Interviewer: What surface of the target does the binder cover?

Designer: A patch of loops, strands and an acidic helix on bis(5'-nucleosyl)-tetraphosphatase (asymmetrical) from Trichinella. Structures and outcomes here are computed estimates, not measurements.

Interviewer: The target is: MCVPVSFAVMIDTAEIRAAGIIIFRVIDSIREYLLLQAAYEPHHWSPPKGRLEKDEKEFVAATREVFEETGLSENDYNIIAGFSHQLHYEANHRQKVVTYWLAKLANTTTEIRLSMEHDHYCWCSLEDAKSLIEHSNMLEMLLSADQFLSHHRITSS

The starting binder, 65 residues with two helices and a tail, is our first incumbent: SEEEYEEFYRQFDPLYAEFKRLQRKLNSGAGLSPEERARIVARAYELRALKNELRRKYGMLGPVD

Backbone model:
């Protein structure tokens, strides 16, 4: 299986690497996704994520940033095998790649404790996410995650 | 310009790094006294304000972070 040269070159030249986890829960048969609102302009909504530290692996960064931004530890969710998604974009004139995993919240009543980097959070249905997420690549990622869950019949247990 | 973007990041990146370091201290449960915790929280708010001011000064208000 060949990886396109342009894809490999793009990843190698990213100036900022970040990682996060798309976390969902199921309430009354509705999947709800955890979205956080940035405290900085333009106050966009996204799943929890943050920059890698020196020599940090993406998955390690993802779990660390989820804890820092939401208070959720690895005991609070279960990683959904077989899904990951990379976003490639320019933010503030730097090339960025963000790697996202997918996870199901273990207990739907678990509290979210935001850091000072976010003003608000939402457990959002896919429909609500369409009104909150301004950027198509982020919304397309969420749609892809939702389709993955439906296609593989991943349920509450 | 490229020079402006480089200058923005030269100033922004240290503020961001210090902010993340302080956030981890607050989260780690490192046995901080109430006075130490208060000082760290105050500095973190100051860093948040400095980062925002820098973003506005250089027009770094991009739609996606």
């Amino acid at each position: 299986m060949c990886v396109p040269v342009s894809f490999a070159v793009m990843i190698d030249t990213a100036e900022i690497r970040a990682a996060g986890i798309i976390i969902f829960r199921v309430i009354d048969s509705i999947r709800e996704y955890l979205l956080l609102q940035a405290a900085y302009e333009p106050h966009h909504w996204s799943p929890p994520k943050g920059r890698l530290e020196k020599d940090e692996k993406e998955f390690v960064a993802a779990t660390r940033e989820v804890f820092e931004e939401t208070g959720l530890s690895e005991n609070d969710y279960n990683i959904i095998a077989g899904f990951s998604h990379q976003l490639h974009y320019e933010a503030n004139h730097r090339q960025k790649v963000v790697t996202y995993w997918l996870a199901k919240l273990a207990n739907t009543t678990t509290e979210i404790r935001l850091s000072m980097e976010h003003d608000h959070y939402c457990w959002c249905s896919l429909e609500d996410a369409k009104s909150l997420i301004e950027h198509s690549n982020m919304l397309e990622m969420l749609l892809s995650a939702d389709q993955f869950l439906s296609h593989h019949r991943i349920t509450s247990s | 310009s490229e020079e402006e973007y480089e200058e923005f990041y030269r100033q922004f990146d240290p503020l961001y790094a210090e902010f993340k370091r302080l956030q981890r201290k607050l989260n780690s449960g490192a046995g901080l006294s109430p006075e130490e915790r208060a000082r760290i929280v105050a500095r973190a708010y100051e860093l948040r304000a400095l980062k925002n001011e820098l973003r506005r000064k250089y027009g770094m208000l991009g739609p996606v972070d």

The first candidate has p.Lys20Ala, p.Arg24His, p.Arg48Leu and p.Arg55Leu. Lys20 and Arg24, on the first helix, pair with target glutamates; Arg48 and Arg55, on the second, rest against target Tyr40. Would this strengthen the grip?

Designer: No, the predicted grip weakens greatly, with no reliable pose. Removing four positive charges probably costs important salt bridges, though no substitution is isolated.

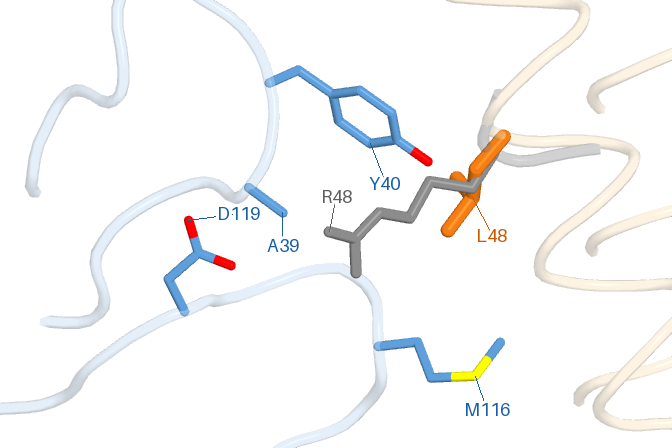
p.Arg48Leu on the incumbent's pose near target Tyr40 and Met116, with old side chains gray, new ones orange and target residues blue. Here and below, any dashes link polar atoms that lie close in one sampled model; the text goes by what most predictions agree on, which may be fewer bonds.

Interviewer: Take p.Tyr5Leu, p.Gln23Asp and p.Arg24Lys. The originals hydrogen-bond to target His93, hydrogen-bond to Ser115, and pair with Glu53 and Glu68, respectively. Does this bind less well?

Designer: Yes, less well in the prediction, and its placement is uncertain. Aspartate may be repelled by nearby target glutamates.

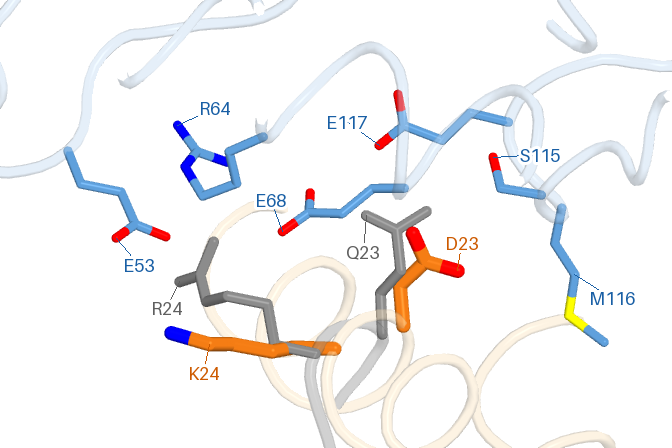
p.Gln23Asp and p.Arg24Lys near target Glu53, Glu68 and Ser115.

Interviewer: Rate p.Phe12Leu, p.Asp13Asn and p.Gln23Ala. Phe12 grazes target Arg51, Asp13 pairs with Arg51 and Arg94, and Gln23 bonds to Ser115.

Designer: Very harmful, most likely; no convincing pose emerges. Neutral asparagine cannot form those salt bridges, which may contribute.

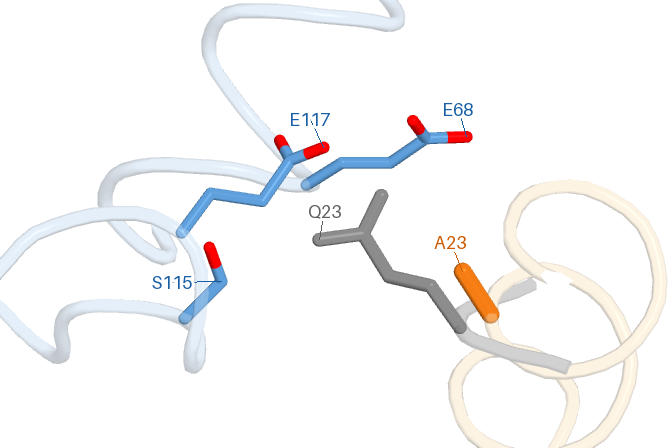
p.Gln23Ala on the incumbent's pose near target Glu68, Ser115 and Glu117.

Interviewer: Tyr9 bonds to the backbone of target Asn92, while Phe19 and Ala44 lie against Met116. Are p.Tyr9Phe, p.Phe19Tyr and p.Ala44Lys bad news?

Designer: Yes, bad news for predicted binding, with the pose unresolved. Phenylalanine lacks a hydrogen-bonding group, and lysine may crowd the methionine.

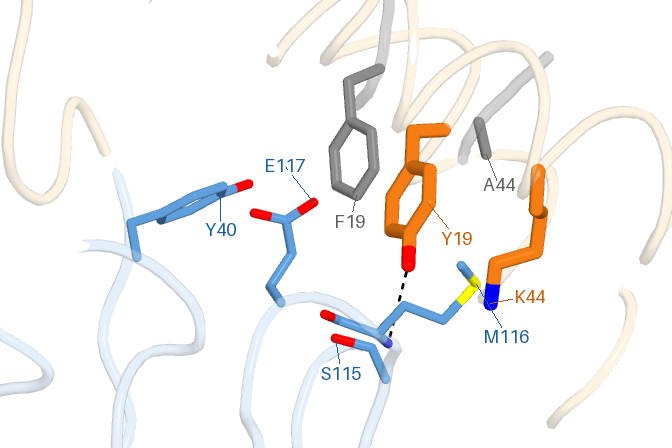
p.Phe19Tyr and p.Ala44Lys near target Met116 and Glu117.

Interviewer: Gln23 bonds to target Ser115, and Tyr45 touches Met116. True or false: p.Gln23Met with p.Tyr45Phe boosts affinity.

Designer: False; predicted affinity falls, and the docking is unclear. Both remove polar groups, perhaps useful ones.

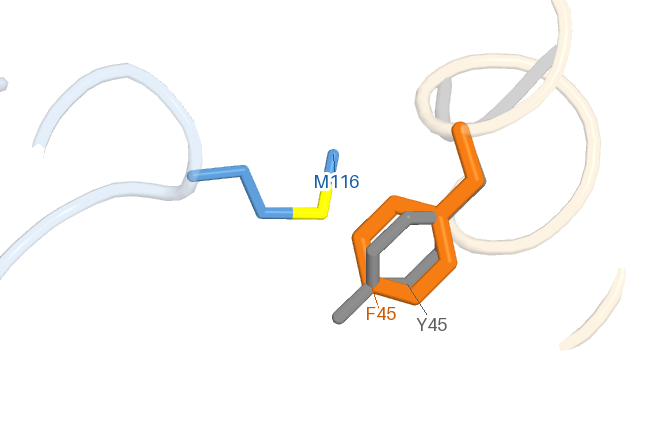
p.Tyr45Phe on the incumbent's pose beside target Met116.

Interviewer: Asp13 pairs with two target arginines, Arg24 with two glutamates. Would p.Asp13Glu with p.Arg24Leu strengthen the grip?

Designer: No, the modelled grip is far weaker, without a dependable pose. Position 13 keeps its charge, so I suspect the leucine, although glutamate's extra length could matter.

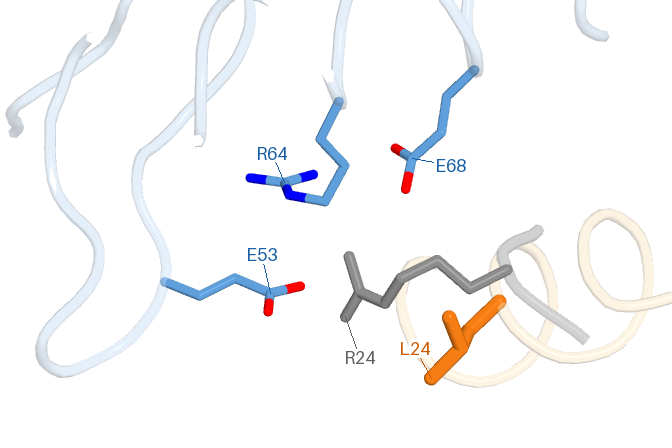
p.Arg24Leu on the incumbent's pose near target Glu53, Arg64 and Glu68.

Interviewer: Consider p.Tyr9Val, p.Tyr16Phe, p.Phe19Asn and p.Arg48Met. The originals touch target Arg94, Arg51, Met116 and Tyr40, respectively. Does this bind less well?

Designer: Yes, by the prediction, which cannot place it firmly. Losing two aromatic rings plausibly thins the packing.

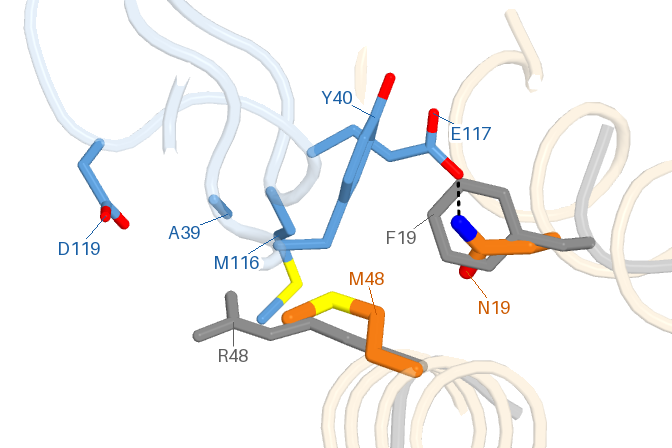
p.Arg48Met and p.Phe19Asn near target Tyr40, Met116 and Asp119.

Interviewer: Rate p.Tyr5Thr. This tyrosine, early in the first helix, leans on target His93 and hydrogen-bonds to it.

Designer: Beneficial, most likely, and it becomes the incumbent. Threonine touches His93 without the hydrogen bond. Binder Glu2 now pairs with target Arg94 and Tyr9 reaches target Ile16, though binder Asn52 leaves target Tyr40. Perhaps the smaller side chain lets the helix settle closer.

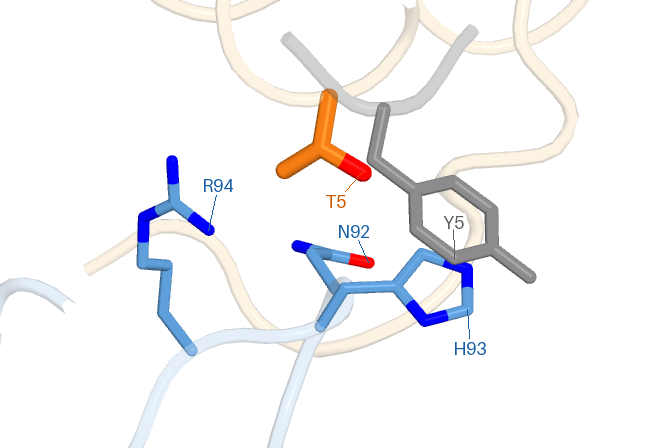
p.Tyr5Thr near target Asn92, His93 and Arg94.

Interviewer: Tyr9 touches target Ile16, Asn92 and Arg94. In the tail, Leu61's backbone bonds to target Asn92, and Asp65 engages Tyr40, Lys49 and Lys96 but sits near Glu69. Are p.Tyr9Trp, p.Leu61Asn and p.Asp65Ser bad news?

Designer: No, good news as modelled, and all three carry forward. Tryptophan keeps tyrosine's contacts and adds packing against Asn92. Asn61 retains its backbone bond, and Ser65 holds only Lys96. A broader ring and less repulsion from Glu69 could both help.

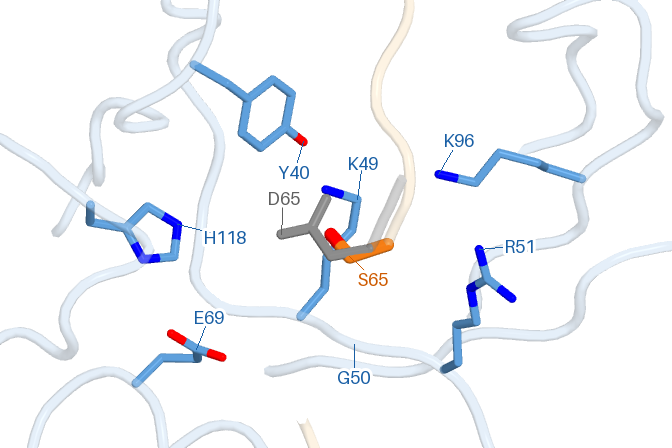
p.Asp65Ser near target Tyr40, Lys49, Glu69 and Lys96.

Interviewer: Lys20 pairs with target Glu65, Glu68 and Glu69, close to Arg64. True or false: p.Lys20Arg boosts affinity.

Designer: False; computed affinity drops. Arginine loses Glu69, and binder Arg48 stops packing against target Met116. The bulkier tip may fit this arrangement less well.

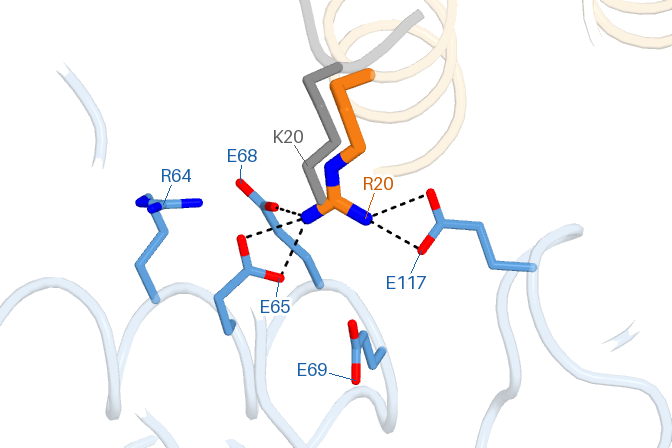
p.Lys20Arg near target Arg64, Glu65, Glu68 and Glu69.

Interviewer: Phe12 and Ala44 brush target Arg51 and Met116, while the tail's Met60 and Gly62 meet Asn92. Would p.Phe12Met, p.Ala44Leu, p.Met60Ile and p.Gly62Val strengthen the grip?

Designer: No, the predicted grip weakens sharply, leaving no trustworthy pose. Branched residues may distort the tail, especially in place of flexible glycine.

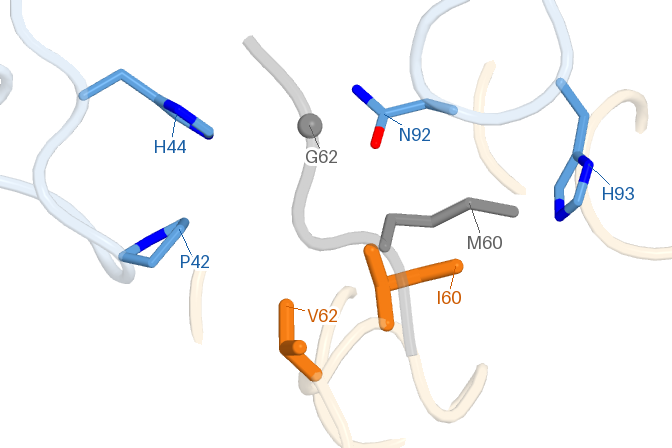
p.Gly62Val and p.Met60Ile on the incumbent's pose near target Asn92 and His93.

Interviewer: Glu6 touches target Thr13, Arg10 has no lasting partner, and Tyr45 touches Met116. Does the p.Glu6Asp, p.Arg10Leu and p.Tyr45Arg candidate bind less well?

Designer: Yes, less well as computed. Asp6 and Leu10 make no stable contact. Arg45 still touches target Met116, but binder Arg48 stops packing there, so these small losses may add up.

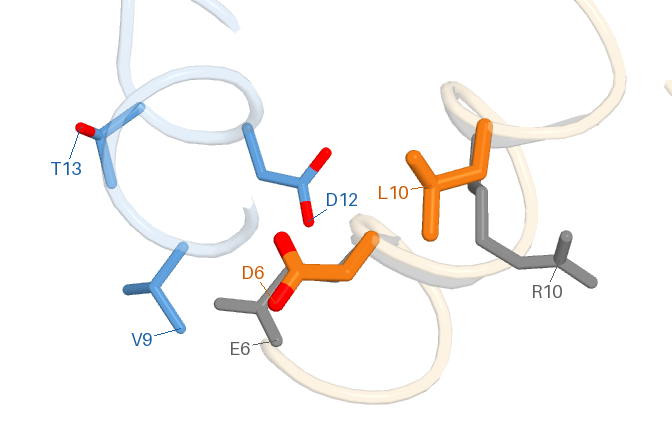
p.Glu6Asp and p.Arg10Leu near target Val9, Asp12 and Thr13.

Interviewer: Rate p.Gln23Arg with p.Asn27Val. Late in the first helix, both originals only skim the target around Glu68.

Designer: Beneficial, most likely, giving a new incumbent. Arg23 pairs with target Glu65, Glu68 and Glu69 despite nearby Arg64, while binder Lys20 gives up Glu68. Val27 nestles against target Phe67 and Glu68. Complementary charge and hydrophobic packing may both contribute.

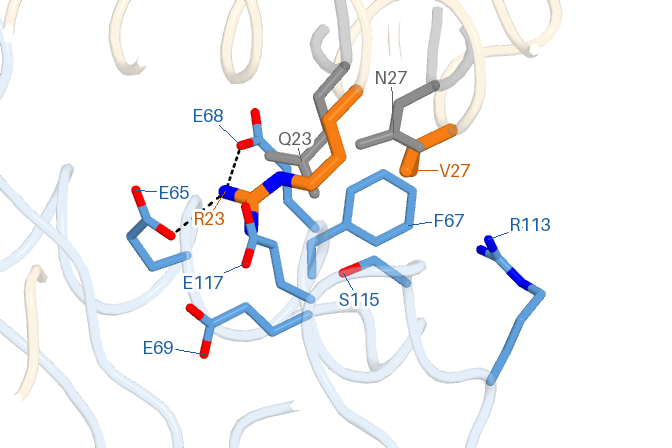
p.Gln23Arg and p.Asn27Val near target Glu65, Phe67, Glu68 and Glu69.

Interviewer: Lys20 now pairs with target Glu65, Val41 has no regular contact, and Arg55 touches Tyr40 and bonds to Glu41's backbone. Are p.Lys20Arg, p.Val41Thr and p.Arg55Ile bad news?

Designer: Yes, bad news in the prediction. Arg20 adds target Arg51 and Glu53, and Thr41 grazes Met116. Ile55 keeps only Tyr40, and the tail loses contacts with target His93 and Tyr40, which may outweigh the gains.

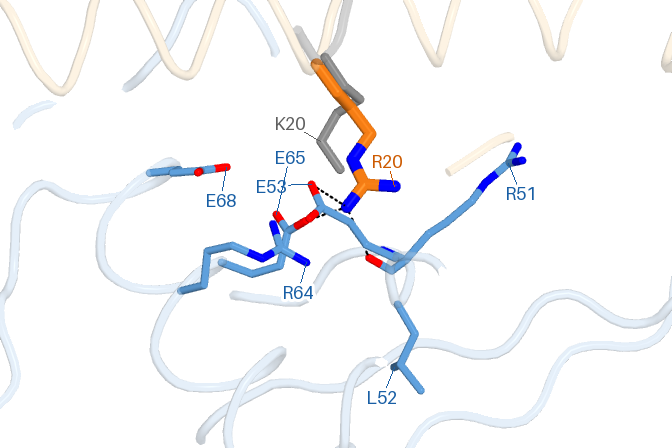
p.Lys20Arg near target Arg51, Glu53 and Glu65.

Interviewer: Lys20 pairs with target Glu65, and Ser65's backbone bonds to Lys96. True or false: p.Lys20Arg with p.Ser65Phe boosts affinity.

Designer: False; predicted affinity falls steeply. Arg20 again reaches target Arg51 and Glu53, and Phe65 adds packing against Tyr40 and Glu117. Binder Val64 loses its backbone bond to target Arg51, so the ring may displace the tail, but the contacts hardly explain so large a drop.

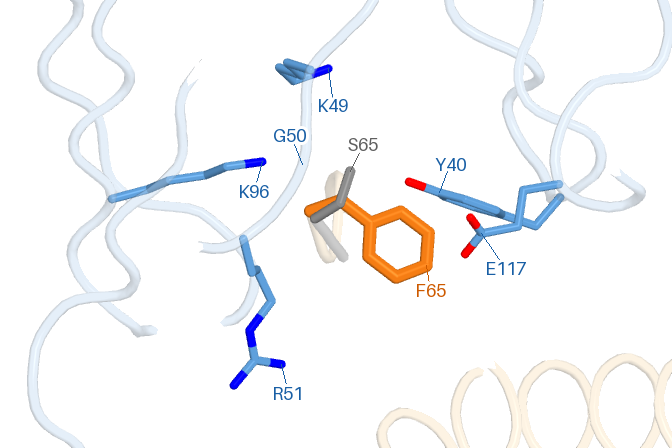
p.Ser65Phe near target Tyr40, Lys96 and Glu117.

Interviewer: Glu2 now just brushes target Ile11. Would p.Glu2Lys strengthen the grip?

Designer: No, predicted binding stays roughly where it is, and the incumbent remains. Lysine finds no lasting partner, so charge probably matters little at this edge.

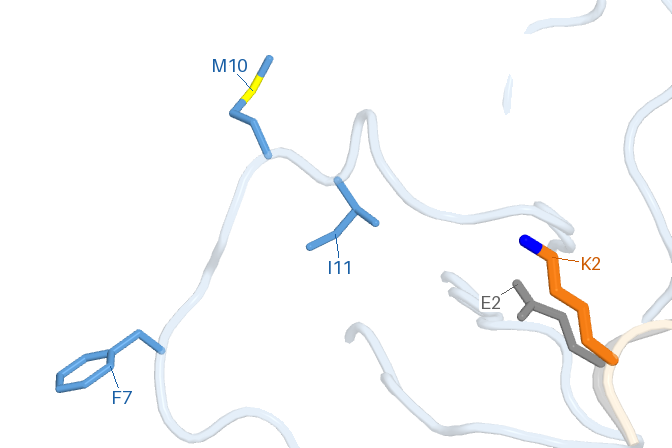
p.Glu2Lys near target Phe7, Met10 and Ile11.

Interviewer: Arg24 pairs with target Glu53 and Glu68, near Arg64. Does the p.Arg24Trp candidate bind less well?

Designer: Yes, far less well in the prediction, with no credible pose. This substitution stands alone, so Arg24 looks important. A bulky neutral ring cannot replace its salt bridges.

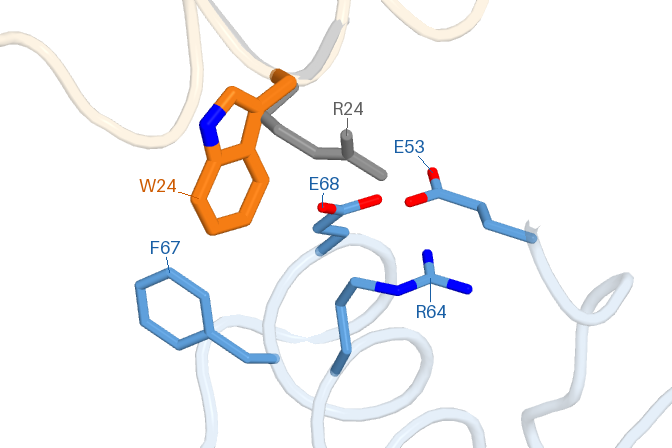
p.Arg24Trp on the incumbent's pose near target Glu53, Arg64 and Glu68.

Interviewer: Rate p.Glu2Lys, p.Lys20Arg, p.Lys51Gly and p.Arg55Ile. Glu2 brushes target Ile11, Lys20 pairs with Glu65, Lys51 has no steady partner, and Arg55 touches Tyr40 and Glu41.

Designer: Beneficial, most likely, and all four are kept. Lys2 stays free, Arg20 keeps target Glu65 and adds Arg51, Gly51 skims Tyr40, and Ile55 lies against Tyr40 and Glu41. Binder Phe12 and Tyr16 now reach target Tyr40, though the tail loses two backbone bonds. Glycine may make room for that ring. Arg20 and Ile55 also appear in a losing candidate, so their value seems to depend on context.

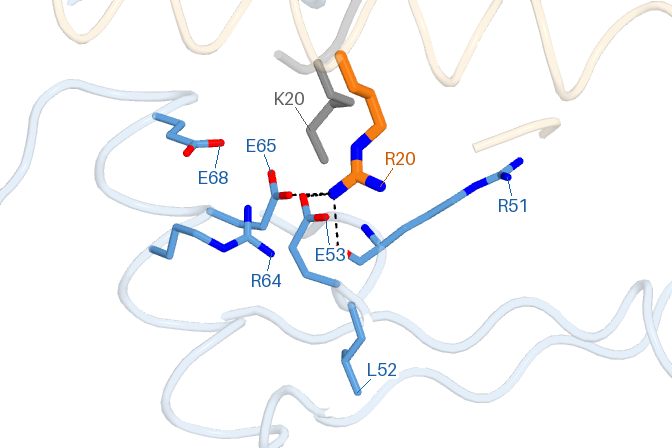
p.Lys20Arg near target Arg51, Arg64 and Glu65.

Interviewer: Which design is best overall?

Designer: That last candidate, predicted to bind far better than the start, with a confidently modelled interface: SKEETEEFWRQFDPLYAEFRRLRRKLVSGAGLSPEERARIVARAYELRALGNELIRKYGMNGPVS

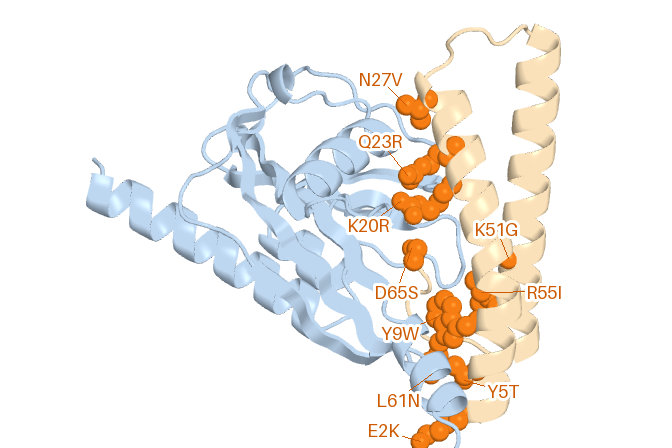
The final complex, target pale blue and binder pale orange, with side chains that differ from the start as orange spheres.

Interviewer: What does this target want from a binder?

Designer: The predictions favor positive side chains at binder positions 20, 23 and 24, facing target Glu53, Glu65, Glu68 and Glu69, and aspartate at 13, facing Arg51 and Arg94. Arg24 has the clearest support, while arginine at 20 loses on its own.

They favor small threonine at 5 beside target His93, tryptophan at 9 against Asn92 and Arg94, and valine at 27 against Phe67. Around target Tyr40 and Met116, the best design uses aromatics at 12, 16, 19 and 45, alanine at 44, arginine at 48, glycine at 51 and isoleucine at 55.

They disfavor removing the charge at 24 and, less certainly because those substitutions come in groups, neutralizing 13, putting an acid at 23, or adding bulk at 44, 62 or 65.